# Substitutions in a minibinder against a flavodoxin-like protein

The target was a flavodoxin-like domain-containing protein from Candidatus Peregrinibacteria, possibly a single domain of it.

Target sequence: MALLHVVYSTSTGHTEHVVDTLLPVLIRKDVTAEKQRAEAASAEDLLKGDVLLLACGTWNTGGSEGQLHPHMHALLTDRARAVDLNKKPCALIALGDSRYYYTARATEHLMKFVREHNGTMCVDPLILIGEPYGQEEKIAAWGQKLLAKVTPKQS

Its site combined a loop running from S98 to T103, a helix bearing R105, T107, E108, M111 and R115, and a stretch from D124 to I129 that passed from loop into strand. The 83-residue binder faced it with helices 1 and 3.

Starting binder: DSFVAQIIDAAEQVHEDIIKYAREHGKSLAAVEKFSKKRLAKLEKLRKQAKKAGDDAEARQELADKAMDVLYEFSHLHQKLRQ

Modelled complex:
């Protein structure tokens, strides 16, 4: 039984909609998934499960454009600053709004965290621009790619 | 390849959002298309280069950075048009 541990940050419900669209795609007879709000997560929670999935919008946290959502920022840069993912497979979802200069730059910050904390990328990130309502097919298709990596025959 | 392609797809989506905004708000479509022509061609070139790069992590990262720059050029234009 493989477990995907999903940590996400959301204020307007957009990222939560993406996660809630994704979870049913990931839950199978031999694969399960759980979600946790970033503000409720400890550094040790990032070590839960067989795959870590981080989902986050792009915000102006700390006064600069193109940053992580405040709760994800606090988790990754402070509470989890010393965490070692020990080659844990990771998957990333980044949201951006095309109206803002550094659209979807959360992608860069999430990838930097995984790289600097000794994680691995098991699939390419999902980048969503604009309103997530209406993009459910894209989310589900990416979820199928992720599911395939969680249940591969290869070591 | 696939990561670079995702960034390119995002940049193209932002370009489409700009076109939609320009139509809805009476902005010059000709000016937007002039700004976009070279950048769309660069995205097409980057997509081809990403396929050729294969598993070369350094080349893939360089191409991803270039694709991100184009994405930000489009979102910057979009932000300016909305001011």
């Amino acid at each position: 039984m493989a477990l995907l541990h999903v940590v996400y940050s959301t204020s307007t419900g957009h990222t939560e909609h993406v996660v809630d669209t994704l979870l049913p795609v990931l839950i199978r007879k031999d694969v399960t998934a759980e979600k946790q709000r970033a503000e409720a997560a400890s550094a040790e929670d990032l070590l839960k499960g067989d795959v870590l999935l981080l989902a986050c919008g792009t915000w102006n946290t700390g006064g600069s454009e193109g940053q992580l959502h405040p709760h994800m920022h606090a988790l990754l840069t402070d509470r989890a600053r010393a965490v070692d993912l020990n080659k844990k497979p990771c998957a990333l979802i980044a949201l951006g709004d095309s109206r803002y200069y550094y659209t979807a730059r959360a992608t860069e910050h999430l990838m930097k965290f995984v790289r600097e904390h000794n994680g691995t990328m098991c699939v390419d990130p999902l980048i969503l621009i604009g309103e997530p309502y209406g993009q459910e097919e894209k989310i589900a298709a990416w979820g199928q790619k992720l599911l395939a990596k969680v249940t591969p025959k290869q070591s | 390849d696939s990561f670079v392609a995702q960034i390119i797809d995002a940049a193209e989506q932002v370009h489409e959002d700009i076109i939609k905004y320009a139509r809805e708000h009476g902005k010059s479509l000709a000016a937007v298309e002039k700004f976009s022509k070279k950048r769309l061609a660069k995205l097409e070139k980057l997509r081809k280069q990403a396929k050729k790069a294969g598993d070369d992590a350094e080349a893939r990262q360089e191409l991803a950075d270039k694709a991100m720059d184009v994405l930000y050029e489009f979102s910057h234009l979009h932000q300016k048009l909305r001011q």

All structures and binding effects here were computed, and none was tested experimentally. Each step was made on the best design so far, called the reference. Substitutions always refer to the binder.

## Step 1: Q6N

With Q6N, the binder's predicted hold on the target tightened. In helix 1, glutamine had hydrogen-bonded to the backbone of target P125 and I127; the shorter asparagine kept only the P125 bond. Binder S75 also lost its backbone bonds to target Y100 and Y101, so the contacts did not explain the gain. Q6N was carried forward.

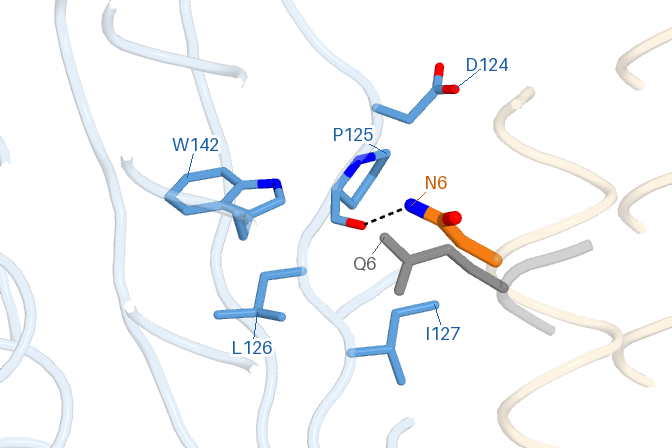
Q6N near target P125 and I127, with the old side chain gray, the new one orange and target residues blue. The close-ups each come from a single predicted structure, whose polar contacts are dashed; only those that persist from model to model count as bonds in the text.

## Step 2: S75N

What S75N produced was far weaker predicted binding. The helix 3 serine had rested against target Y101 and hydrogen-bonded to T103. The variant could not be placed reliably on the target, perhaps because asparagine was too large to sit so near the loop.

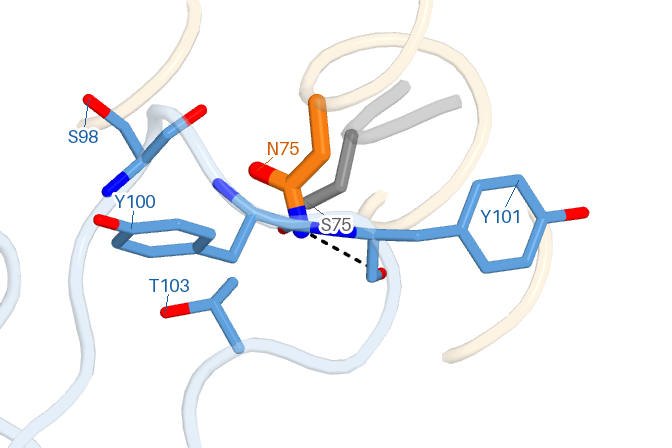
S75N beside target Y100, Y101 and T103.

## Step 3: Y72R

The outcome of Y72R was a large predicted loss of binding. The helix 3 tyrosine had lain against target Y102 and R105 while hydrogen-bonding to E108. No dependable bound structure emerged with arginine, which may have been a poor match both in shape and for the positive charge of R105.

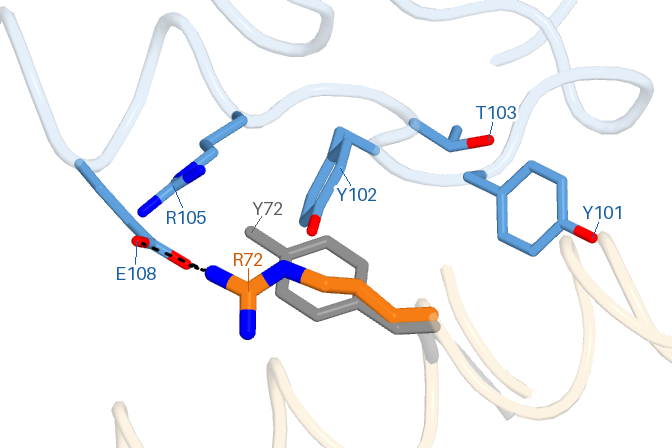
Y72R among target Y102, R105 and E108.

## Step 4: N6R/S75N

With N6R/S75N included, the binder was predicted to underperform the reference badly. The pair replaced the residues bonding to target P125 and T103, and left the binding mode uncertain. S75N had been damaging enough alone, so little could be learned about N6R.

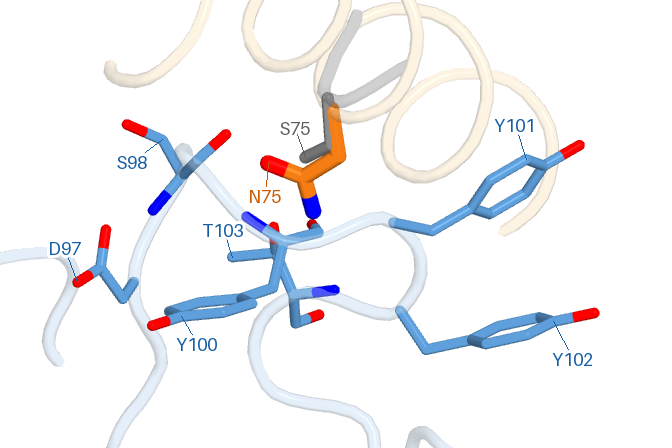
S75N near target Y101 and T103, with the variant laid onto the earlier design's pose.

## Step 5: S75L

Swapping in S75L gave a much weaker binder in the model, again with no trustworthy placement. Leucine could not replace serine's hydrogen bond to target T103. Since polar and nonpolar replacements had both suffered, their shared bulk was the likely problem.

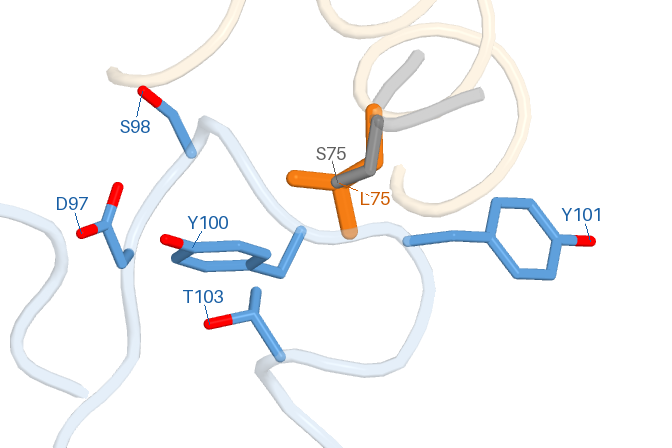
S75L beside target Y100, Y101 and T103.

## Step 6: D17N/M68A

Given D17N/M68A, the variant was expected to fall far short of the reference. D17 in helix 1 had hydrogen-bonded to target S98, and M68 in helix 3 had leaned on target E108. Losing either the charge or the nonpolar bulk might have mattered, but the complex was too uncertain to inspect.

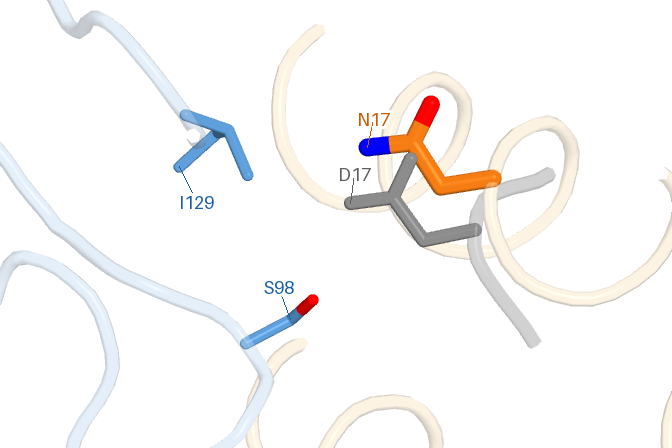
D17N near target S98 and I129.

## Step 7: F3W/R82Y

With F3W/R82Y, the modeled grip loosened greatly. F3, early in helix 1, had covered target T107, M111 and P125; R82, ending helix 3, had lain against the like-charged target R99. Removing that possible repulsion did not rescue the variant, which found no convincing fit. Either new ring could have been responsible.

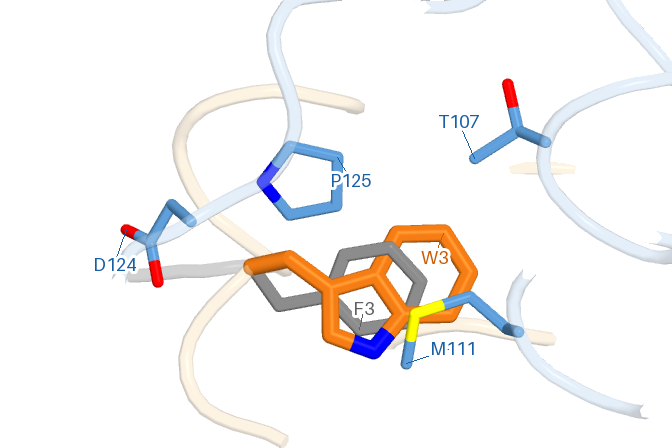
F3W among target T107, M111, D124 and P125.

## Step 8: D65E

D65E produced tighter predicted binding. The helix 3 aspartate had made no lasting target contact, whereas glutamate just grazed target E108, and binder Y72 now also pressed against E108. Two nearby acids hardly explained a gain; glutamate's greater preference for helices may have helped. D65E joined the reference.

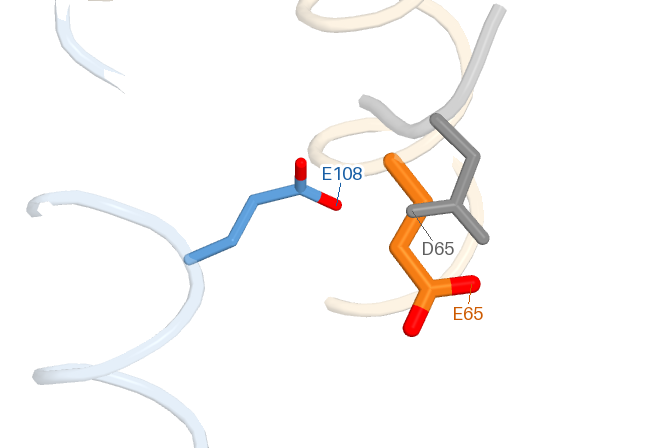
D65E near target E108.

## Step 9: Q13Y/Q61E/R82P

The outcome of Q13Y/Q61E/R82P was a steep drop in predicted binding. Q13 in helix 1 had met target I129, Q61 in helix 3 had brushed target M111 and R115, and R82 had lain against target R99. The variant's position was unresolved. Proline can disrupt a helix, but no substitution could be singled out.

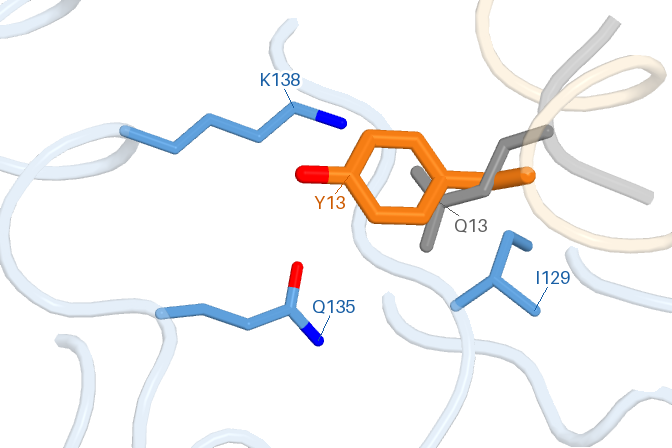
Q13Y near target I129, Q135 and K138.

## Step 10: F3L/A64S/S75G

Carrying F3L/A64S/S75G, the binder was predicted to track the reference closely. L3 met target M111 and P125 and retained the backbone bond to D124, while S64 in helix 3 lost alanine's faint touch on M111. G75 gave up the bond to target T103 and only skimmed the loop, suggesting that a smaller residue fitted more easily there than a larger one. The reference stayed.

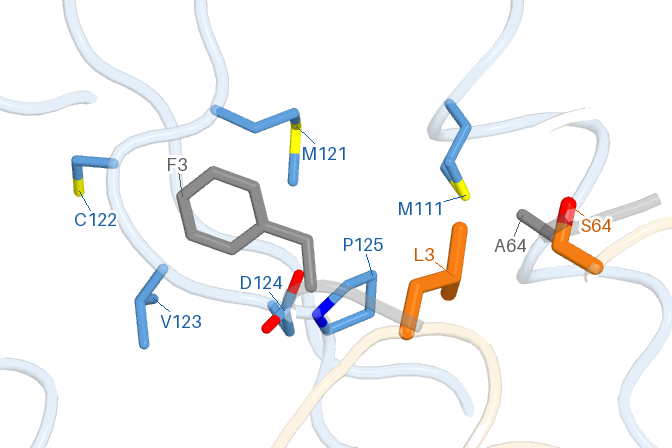
F3L and A64S near target M111, D124 and P125.

## Step 11: M68F/H76K

Swapping in M68F/H76K made a much stronger binder in the model. F68 kept methionine's contacts with target T107 and E108 and also reached I127, plausibly filling a partly nonpolar patch better. K76 in helix 3 lay against target Y101, as histidine had. Elsewhere, binder S75 gained a bond to the backbone of target Y102, and binder Q79 gained one to target E65. Both substitutions were kept, though their shares of the gain were not separated.

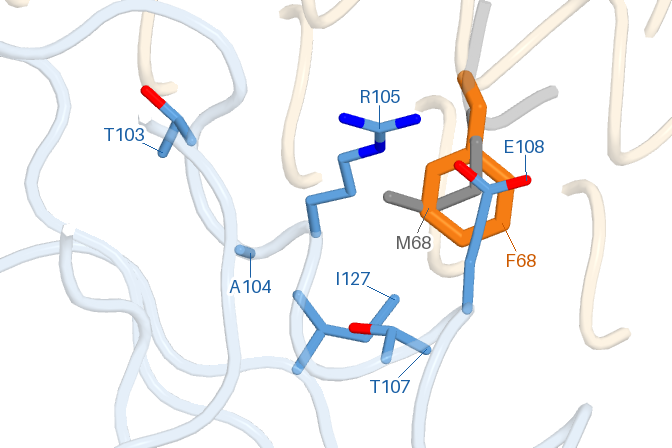
M68F among target T107, E108 and I127.

## Step 12: F3L

Given F3L alone, the variant was expected to roughly equal the reference. Leucine gave up packing against target T107 and D124 but kept M111, P125 and the D124 backbone bond. Other helix 1 residues gained contacts with target P125, I127 and I129, perhaps compensating. The ring appeared dispensable, but the reference was unchanged.

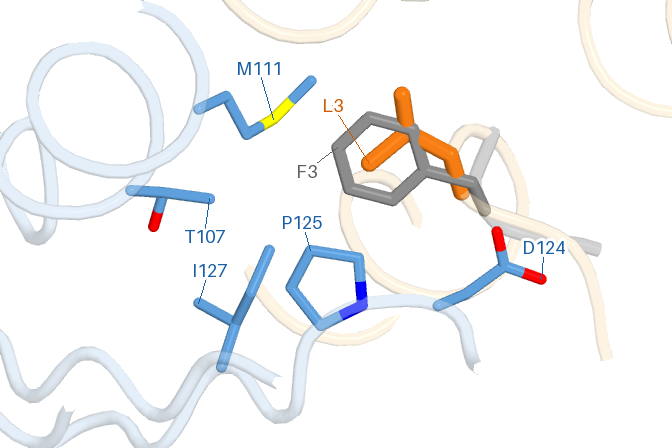
F3L near target T107, M111 and P125.

## Step 13: F68H

With F68H, the predicted hold loosened sharply. Histidine retained contact with target E108 but lost T107 and I127. This isolated position 68 and suggested that a smaller, polar ring could not cover the nonpolar surface as phenylalanine did.

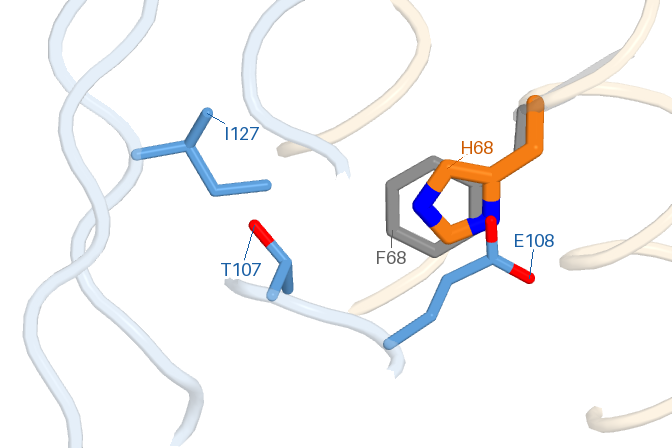
F68H beside target T107, E108 and I127.

## Step 14: S75G/Q79K

What S75G/Q79K produced was weaker predicted binding. K79 in helix 3 turned glutamine's hydrogen bond with target E65 into a salt bridge, but G75 lost serine's bond to the backbone of target Y102. That loss, or glycine's flexibility, may have outweighed the charge pairing, although glycine had been tolerated in step 10's different setting.

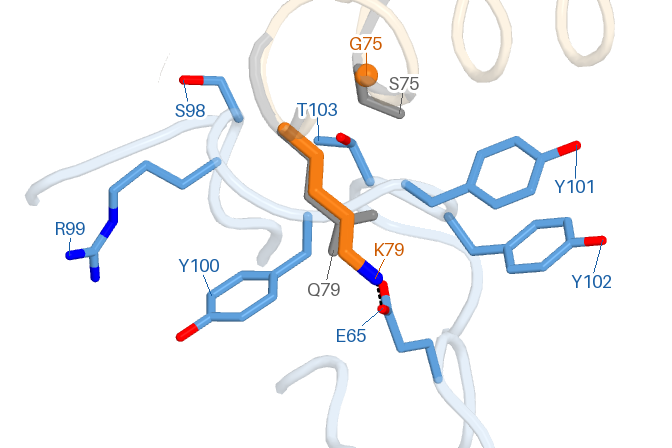
S75G and Q79K near target E65 and the S98–T103 loop.

## Step 15: K76L

The outcome of K76L was no real change in predicted binding. Leucine rested on target Y101 as lysine had, although binder Y72 lost its packing against target E108. The Y101 ring seemed to need a hydrocarbon surface more than a charge. Lysine stayed.

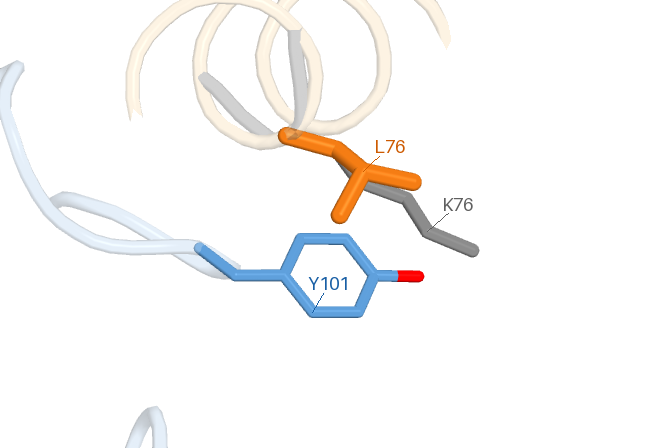
K76L against target Y101.

## Step 16: F3L/L40F/Q79K

With F3L/L40F/Q79K included, the binder was predicted to outbind the reference. K79 formed a salt bridge with target E65 and lay against Y101. L3 retained target M111 and P125 but lost T107 and D124, while binder F68 extended to M111. Position 40, in helix 2, had no stable target contact before or after.

F3L had been neutral alone, making the lysine an appealing explanation, but an indirect effect of L40F or of the combination remained possible. All three were carried forward.

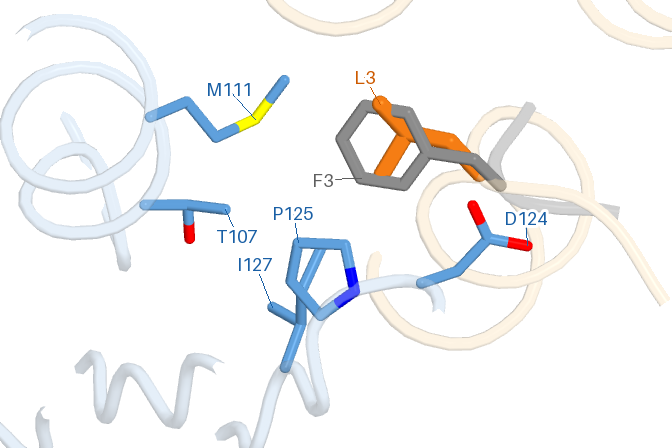
F3L near target M111, D124 and P125.

## Step 17: K76I

Swapping in K76I left modeled binding much like that of the reference. Isoleucine preserved the contact with target Y101, further suggesting that this position accepted varied side-chain shapes. It was not adopted.

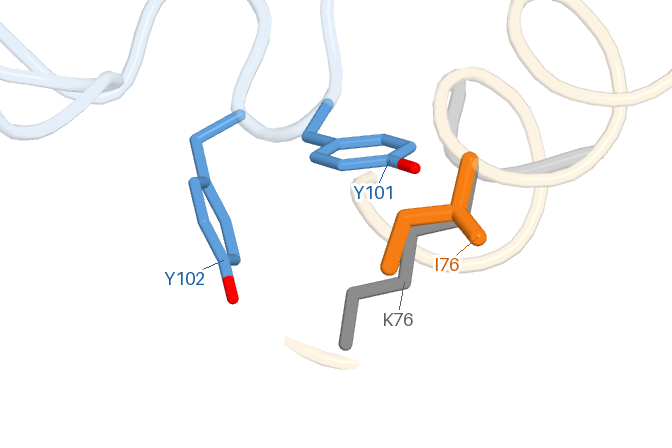
K76I near target Y101 and Y102.

## Step 18: E65L/F68Y

Given E65L/F68Y, the variant was expected to fall far below the reference. Binder L65 lost glutamate's slight contact with target E108. Y68 kept target T107 and E108 but lost M111 and I127. Its hydroxyl may have been unwelcome on that nonpolar surface, consistent with F68H, though E65L could also have contributed.

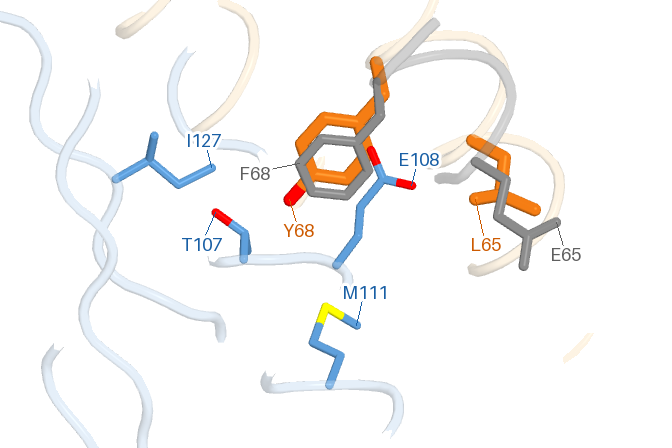
F68Y and E65L near target T107, E108, M111 and I127.

## Step 19: Q61F/Y72R

With Q61F/Y72R, the computed hold weakened greatly. F61 added target M111 to glutamine's contact with R115. R72 formed a salt bridge with target E108 but sat close to the positive R105, and binder S75 lost its backbone bonds to target Y100 and Y101. Step 3 pointed to Y72R as the likely cause: a new salt bridge need not repay nearby repulsion and a lost ring.

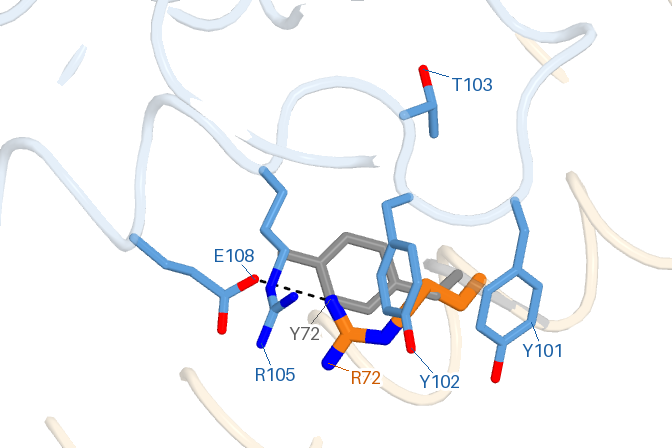
Y72R among target Y101, Y102, R105 and E108.

## What the predictions favored

The best design came from step 16 and carried F3L/Q6N/L40F/D65E/M68F/H76K/Q79K. It was predicted to bind far better than the starting binder, with a confidently modeled interface.

Final binder: DSLVANIIDAAEQVHEDIIKYAREHGKSLAAVEKFSKKRFAKLEKLRKQAKKAGDDAEARQELAEKAFDVLYEFSKLHKKLRQ

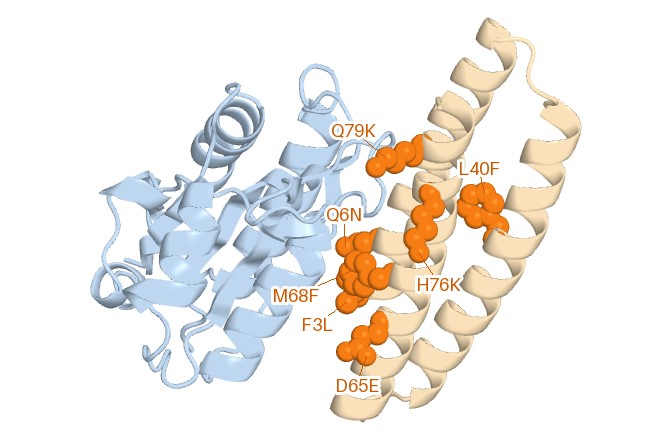
The final complex, with the target pale blue, the binder pale orange and side chains differing from the start as orange spheres.

The predictions placed the clearest demands on binder helix 3. They favored phenylalanine at 68, over target T107, E108, M111 and I127; tyrosine at 72, against target Y102 and R105 and bonded to E108; and a small serine at 75, bonded to the target loop's backbone. Position 76 accepted lysine, leucine or isoleucine against target Y101. Glutamate was preferred to aspartate at binder position 65. Lysine at 79 paired with target E65, though its own benefit was never isolated.

In helix 1, the models accepted leucine or phenylalanine at 3, against target M111 and P125, and preferred asparagine to glutamine at 6. Binder A10, Q13 and V14 covered target I129, while binder D17 and, from helix 3, H78 bonded to target S98; none of these was varied alone.

The predictions argued against larger side chains at 75, arginine at 72, and histidine or, less certainly, tyrosine at 68. Overall, they favored nonpolar cover for the target's nonpolar patch and a close fit along its tyrosine-rich loop.